Mutations in a minibinder against a Polaromonas DUF1877 family protein

The target is a DUF1877 family protein from Polaromonas: MSMGARYIALHKDRLNALLSDPQASLSAFVFDDANQALITSYSLEQAWDAFRCLLEDDLPELNGGEFLQDADLGEGCFLISAPQVSSLAEQLAGFSADDLRAMFDSEQFQAADFYWENVWKENFEEISEMFAGLVTFFEGAASRDEAMLFYVG

The starting minibinder is: SEQEALEKYIDEVLESEEDREEAKKLVKHLIKELRKAGASDEEVDEILRLIIEGPEKREKGFEIALKIANKVSGSPKTQAVVHTNALRRKLQ

Predicted starting complex, target first:
């Protein structure tokens, strides 16, 4: 199975406590059934690099927040602080479907070389649906004063 | 080239066609992302050579790649880190 990516949202104070505890495991916390009421998640599946290419000029922090070098979650795990989540939620809401289509159709995106590009360059409808879900996810997290972990792998 | 040598090594050490194809995609993207993160052609070639030369040297190659990624921030760092660690895992 290929590399997928996921956002995990939880209250900023809980995430800070986890990151401050040298005995805590992010992987253990995120995957423990007992903790599922404390988090929400959103999967970009294998489209994470396509979204990077679509949005990095406008939203460079979307999947490139602070690198958590010692985290045991995924092939790379990044922190998006609660203020950053709020800012990204506002910026994402500012993108119309027409804006996304224009970026998708652009020569820059269509010529870009990214993970699983042959799948995503031919599937705007799925990209658009995933984008709408991403916007809703970030808006929800922002309303709850949450931070995020973004991981690939 | 060093990329061609690593791809040949991948064909020799991974038995699954799916794993071979995925590993070769990871190599292609790793090279691109390291250059975006500021790696010179010489640094990229050294990393690729180290990966082929056995477990101890391979880990040194990946450590160099992560050091390069840690010099930058944002998307270039994310991409270099992810591709480095994914290739490391695939070759374990």
């Amino acid at each position: 199975m290929s590399m997928g990516a996921r956002y995990i949202a939880l209250h900023k104070d809980r995430l800070n406590a986890l990151l401050s505890d040298p005995q805590a495991s992010l992987s253990a916390f995120v995957f423990d059934d007992a903790n599922q009421a404390l988090i929400t998640s959103y999967s970009l599946e294998q489209a994470w690099d396509a979204f990077r290419c679509l949005l990095e000029d406008d939203l460079p922090e979307l999947n490139g927040g602070e690198f958590l070098q010692d985290a045991d979650l995924g092939e790379g795990c990044f922190l998006i602080s609660a203020p950053q989540v709020s800012s990204l939620a506002e910026q994402l809401a500012g993108f119309s479907a027409d804006d996304l289509r224009a970026m998708f159709d652009s020569e820059q995106f269509q010529a870009a070389d990214f993970y699983w590009e042959n799948v995503w360059k031919e599937n705007f409808e799925e990209i658009s649906e995933m984008f709408a879900g991403l916007v809703t996810f970030f808006e929800g997290a922002a309303s709850r004063d949450e931070a995020m972990l973004f991981y690939v792998g | 080239s060093e990329q061609e040598a690593l791809e040949k090594y991948i064909d020799e050490v991974l038995e699954s066609e799916e794993d071979r194809e995925e590993a070769k995609k990871l190599v292609k993207h790793l090279i691109k992302e390291l250059r975006k993160a500021g790696a010179s052609d010489e640094e990229v070639d050294e990393i690729l050579r180290l990966i082929i030369e056995g477990p101890e040297k391979r880990e040194k190659g990946f450590e160099i790649a992560l050091k390069i990624a840690n010099k930058v921030s944002g998307s270039p760092k994310t991409q270099a880190v992810v591709h480095t660690n994914a290739l490391r895992r695939k070759l374990q």

Every statement about binding here comes from a computed assessment of a predicted structure, and nothing is measured.

The first design makes the mutation Gln79Leu in binder helix 5. The starting binder has no reliable placement on the target, so Gln79 has no assignable contacts. Predicted binding is essentially unchanged. The placement stays uncertain with leucine, and the start remains the parent sequence, the best so far and the base for further mutations.

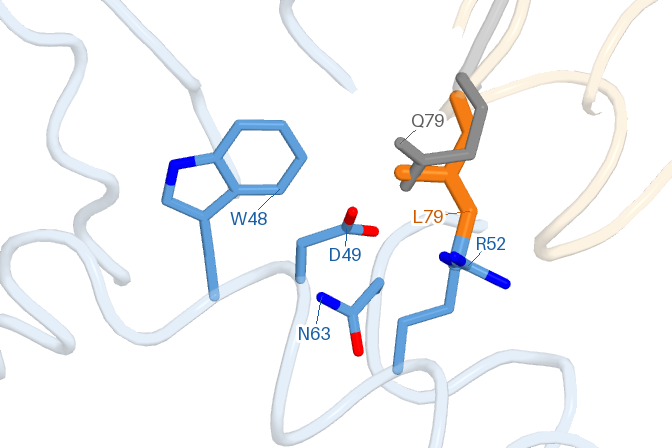
Gln79Leu is shown with target Trp48, Asp49, Arg52 and Asn63, with the old side chain gray, the new one orange and target residues blue. These views use one predicted model apiece and draw its polar contacts as dashes; only those that persist from model to model count as bonds in the text.

His29Phe + Asn85Arg changes helices 2 and 5, where the old residues' partners are likewise unknown. The predicted effect is negative, and the pair is dropped. The model still cannot place the binder, so no contact explains the decline.

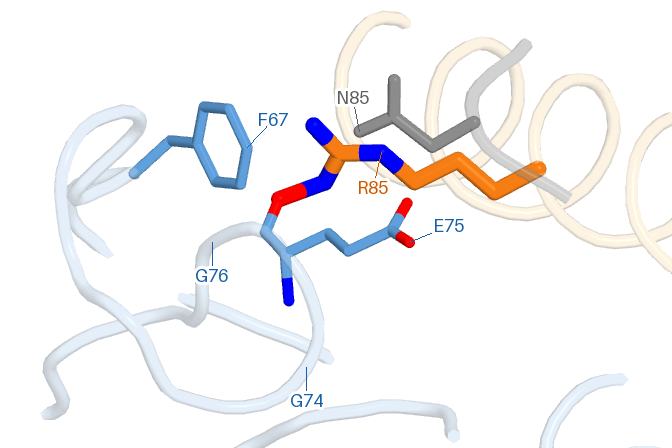
Asn85Arg is shown with target Phe67, Gly74, Glu75 and Gly76.

Gly74Leu replaces a binder loop glycine, also without established contacts. This design is predicted to bind worse and is discarded. Its position on the target remains unresolved, though the loop may need the backbone freedom of glycine.

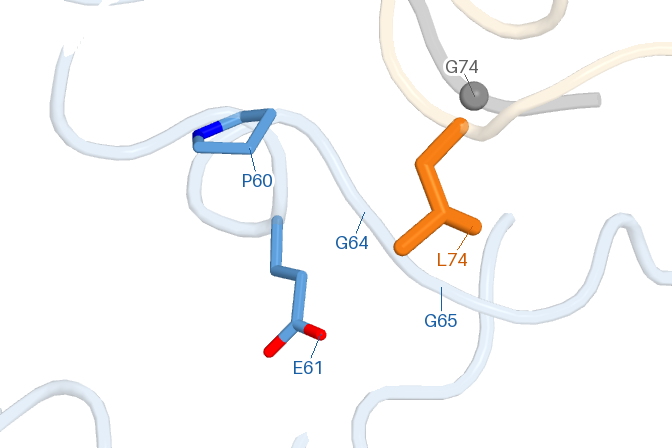
Gly74Leu appears with target Pro60, Glu61, Gly64 and Gly65.

His83Phe replaces a helix 5 histidine whose partners are undetermined. Predicted binding is greatly improved, and this becomes the parent sequence. The binder now has a defined placement, with Phe83 against target Met3, Trp48 and Tyr115. A nonpolar ring probably suits this hydrophobic, aromatic patch better than the polar imidazole.

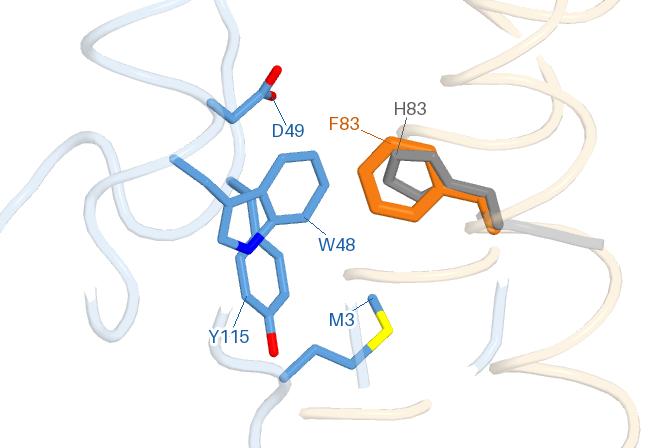
His83Phe is shown with target Met3, Trp48, Asp49 and Tyr115.

Asp41Ser + Lys77Gln alters a helix 3 aspartate with no lasting target contact and a helix 5 lysine that rests on target Phe67. The design is predicted to bind better, and both mutations are kept. Ser41 stays off the interface, and Gln77 still lies against Phe67. These contacts do not explain the gain or show which mutation supplies it.

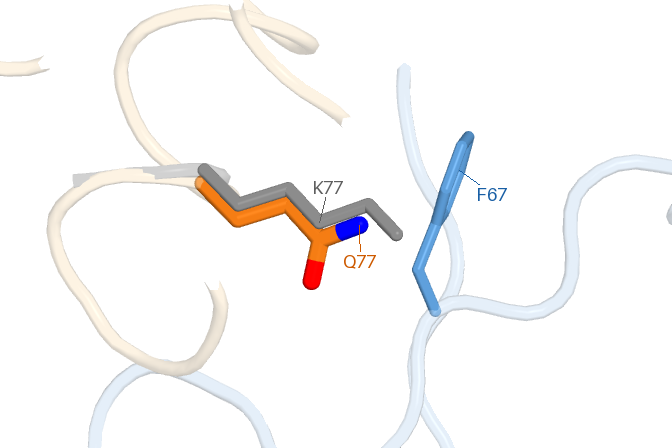
Lys77Gln is drawn beside target Phe67.

Glu2Met + Lys8Glu changes two helix 1 residues, neither in regular contact with the target. Predicted binding stays about level, and the parent sequence stands. The new residues do not engage the target either, which probably accounts for the result.

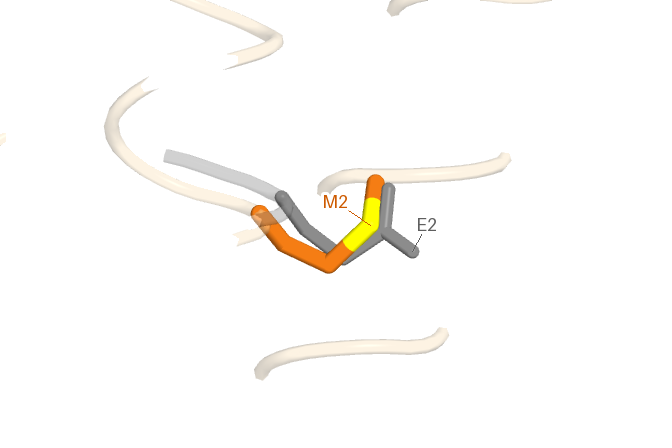
Glu2Met is shown, with no target residue near enough to draw.

Glu33Trp replaces a helix 2 glutamate that only grazes target Arg52. The predicted effect is positive, and the tryptophan joins the parent sequence. Trp33 lies against Arg52, plausibly because a broad indole ring pairs well with the flat, cationic guanidinium group. Elsewhere, binder His29 now meets target Asp113, and binder Ser75 touches Arg52 and hydrogen bonds to target Asn63. Binder Lys25 leaves target Tyr115, while binder Lys36 no longer sits near the like charge of Arg52, which may also help.

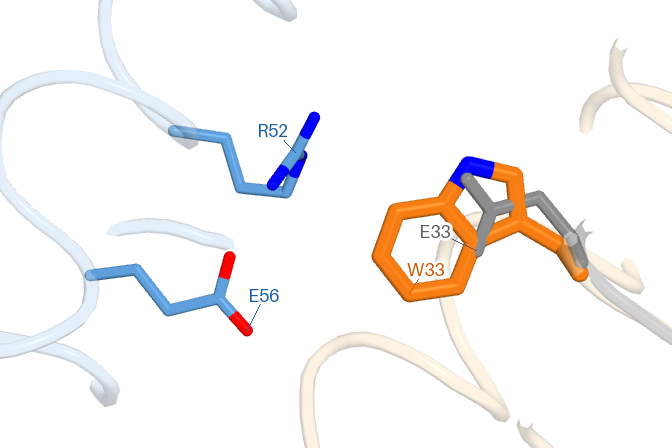
Glu33Trp appears with target Arg52 and Glu56.

Glu2Met is next made alone, at a helix 1 position that still lacks a steady target partner. There is no appreciable change in predicted binding, and the mutation is not kept. Binder Met2 finds no partner either, suggesting that this position matters little to the interface.

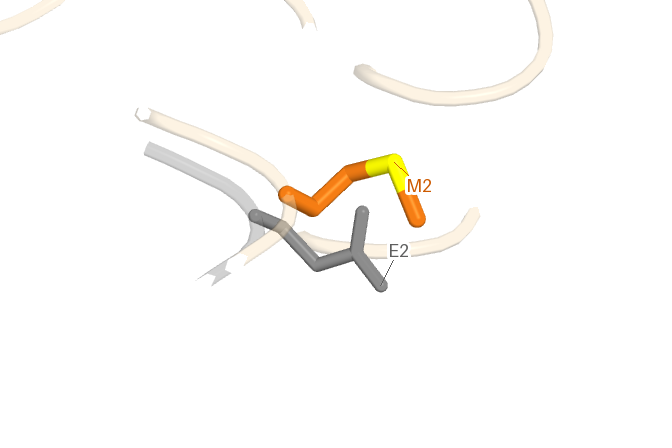
Glu2Met is drawn without target residues, as none is close by.

Gln77Arg + Ala86Glu changes two helix 5 residues, which touch target Phe67 and Met3 respectively. By the model, this design is far less likely to bind, and it is set aside. Arg77 contacts target Phe67 and Phe78 and hydrogen bonds to the backbone of target Gly65, while Glu86 meets target Met3 and Glu75. Binder Ser75 switches its hydrogen bond from target Asn63 to Glu56. A carboxylate beside both a methionine and another acid is a plausible cost, although neither mutation is tested alone.

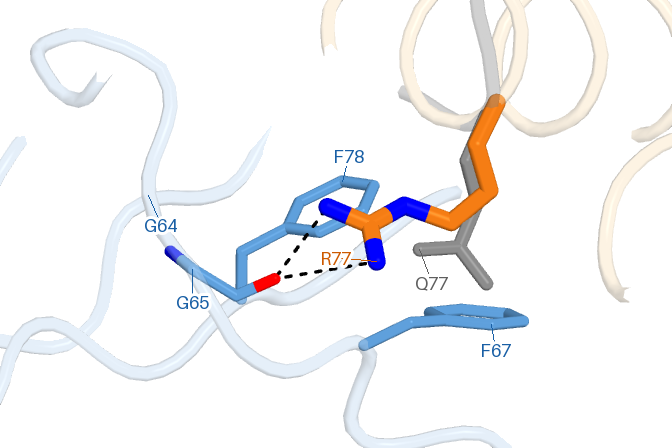
Gln77Arg is shown with target Gly64, Gly65, Phe67 and Phe78.

Phe83Ile replaces the helix 5 ring that sits against target Met3, Trp48 and Tyr115. Predicted binding is sharply reduced, so phenylalanine stays. Ile83 holds no consistent contact with the target, and binder Ser75 and Gln79 both lose their hydrogen bonds to target Asn63. Together with the histidine result, this suggests that the patch needs a side chain that is nonpolar and also has the reach and flat face of a ring.

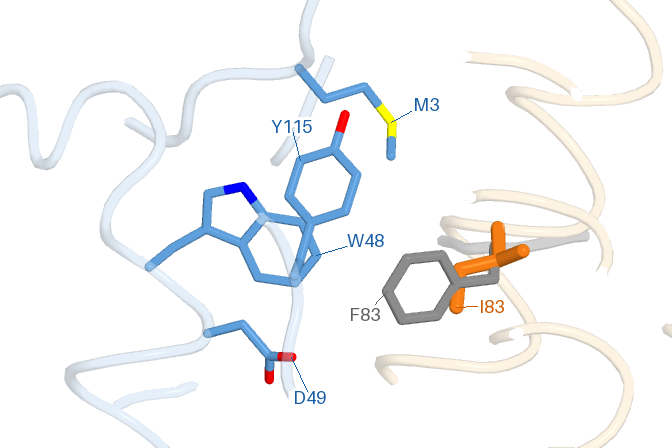
Phe83Ile is drawn with target Met3, Trp48, Asp49 and Tyr115.

Leu26Phe enlarges a helix 2 residue that leans on target Tyr115. The predicted effect is about neutral, and leucine is retained. Phe26 reaches target Met3 as well as Tyr115, but the added contact brings no evident benefit. Either hydrophobic side chain seems to serve here.

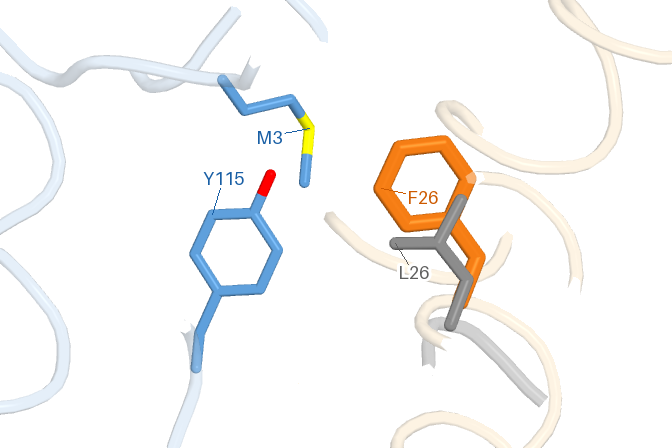
Leu26Phe appears beside target Met3 and Tyr115.

Gln77Asn + Gln79Arg changes two helix 5 glutamines. Gln77 rests on target Phe67, while Gln79 hydrogen bonds to target Asp49 and Asn63 and lies along target Arg52. The design is predicted to bind much worse and is dropped. The shorter Asn77 hardly reaches Phe67. Arg79 forms a salt bridge with Asp49, keeps a bond to Asn63 and touches target Trp48 and Arg52, bringing two positive charges together. Binder Ser75 loses its contacts with Arg52 and Asn63, and binder Thr78 loses its bond to the Asn63 backbone. Repulsion and a disturbed polar network may outweigh the salt bridge, though Asn77 could share the blame.

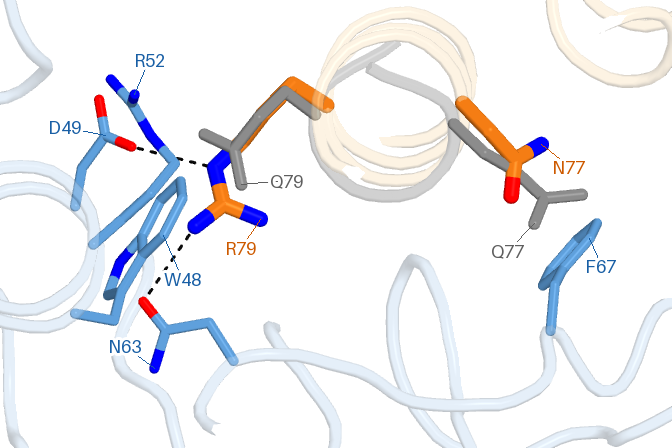
Gln77Asn + Gln79Arg is shown with target Trp48, Asp49, Arg52, Asn63 and Phe67.

Glu22Leu + Asn70Ser alters helices 2 and 4. Glu22 hydrogen bonds to target Tyr115, and Asn70 touches target Phe67 and bonds to target Gln69. Predicted binding is much the same, leaving the parent sequence in place. Leu22 settles against target Met1, and Ser70 has no lasting contact. Binder Lys25 regains Tyr115, and binder Ser75 adds a hydrogen bond to target Glu56. The gains may offset the losses, or the original bonds may contribute little.

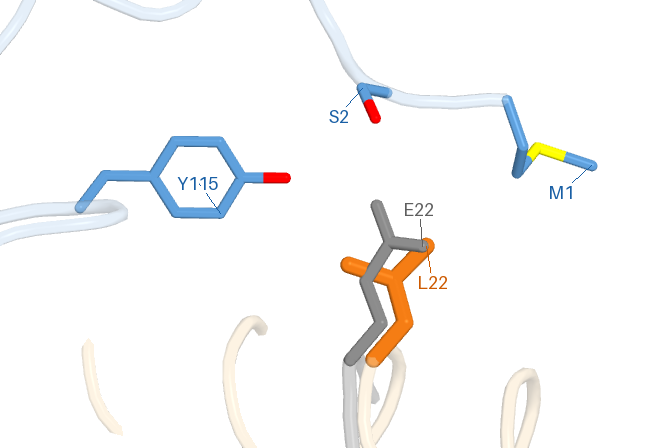
Glu22Leu is drawn with target Met1, Ser2 and Tyr115.

Gln79Arg + Ala86Ile replaces, in helix 5, the glutamine that engages target Asp49, Arg52 and Asn63 and the alanine that touches target Met3. The predicted effect is strongly negative, and neither mutation is kept. Arg79 again pairs with Asp49, bonds to Asn63 and contacts target Trp48, with its charge close to Arg52. Ile86 touches target Met3 and Glu75. Binder Ser75 again loses Arg52 and Asn63, and binder Gln77 comes off target Phe67. The repeated pattern casts suspicion on Arg79, but the extra bulk of Ile86 may also shift the helix.

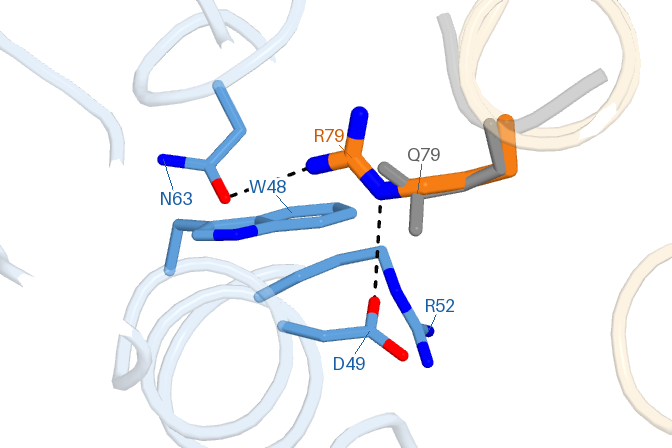
Gln79Arg appears with target Trp48, Asp49, Arg52 and Asn63.

Asp19Ile + Lys90Leu replaces charged residues in helices 2 and 5, neither of which has a steady target partner. By the model, the design is more likely to bind, and it becomes the parent sequence. Ile19 and Leu90 also stay clear of lasting contact, although binder Glu22 now rests against target Met1. An indirect effect on helix position is possible, but the contacts do not settle the cause or single out either mutation.

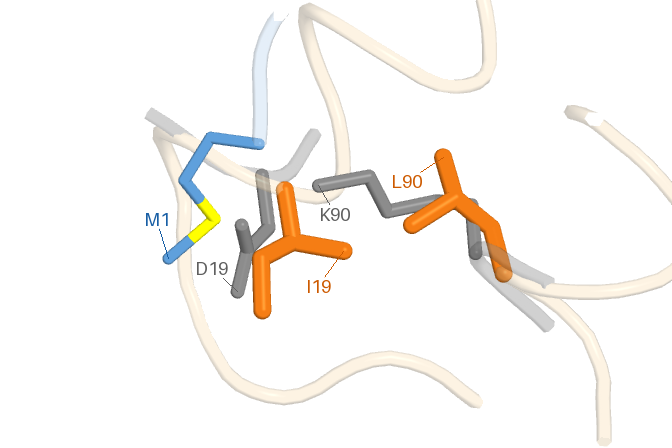
Asp19Ile + Lys90Leu is shown with target Met1.

The best design overall carries Asp19Ile + Glu33Trp + Asp41Ser + Lys77Gln + His83Phe + Lys90Leu. It is predicted to bind far better than the start, with a confidently modelled interface.

Its sequence is: SEQEALEKYIDEVLESEEIREEAKKLVKHLIKWLRKAGASSEEVDEILRLIIEGPEKREKGFEIALKIANKVSGSPQTQAVVFTNALRRLLQ

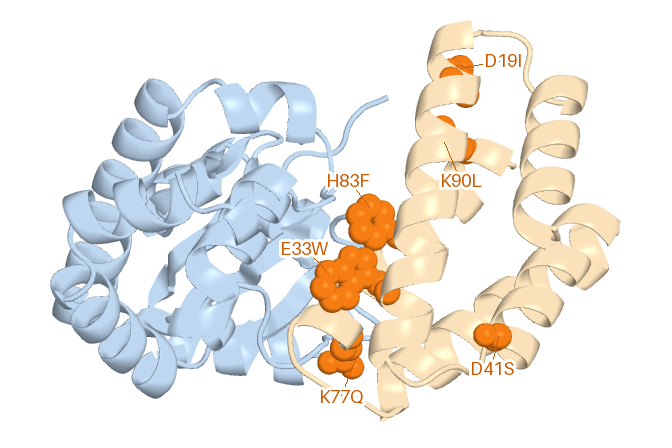
The whole final complex is shown with the target pale blue, the binder pale orange and side chains that differ from the start as orange spheres.

The predictions favor an interface carried by binder helix 5 and supported by helix 2. The clearest preference is for phenylalanine at binder position 83, against target Met3, Trp48 and Tyr115. Compact nonpolar binder residues extend this contact, with Val82 on target Met3, Trp48 and Val152, Ala86 on Met3, and Val81 on target Phe67 and Phe78. Neutral polar binder residues Ser75, Thr78 and Gln79 hydrogen bond to target Asn63, while binder Gln77 reaches Phe67 and binder Asn85 and Arg89 engage target Glu75. In helix 2, the model favors tryptophan at position 33 against target Arg52 and accepts leucine or phenylalanine at 26, while Lys28, His29 and Lys32 meet target Asp113.

The predictions argue against histidine or isoleucine at binder position 83. With less certainty, because the evidence comes from paired mutations, they also disfavor arginine at 79, arginine or asparagine at 77, and acidic or bulky residues at 86. Every large predicted loss comes with a broken hydrogen bond between binder Ser75 and target Asn63, so that network appears worth preserving.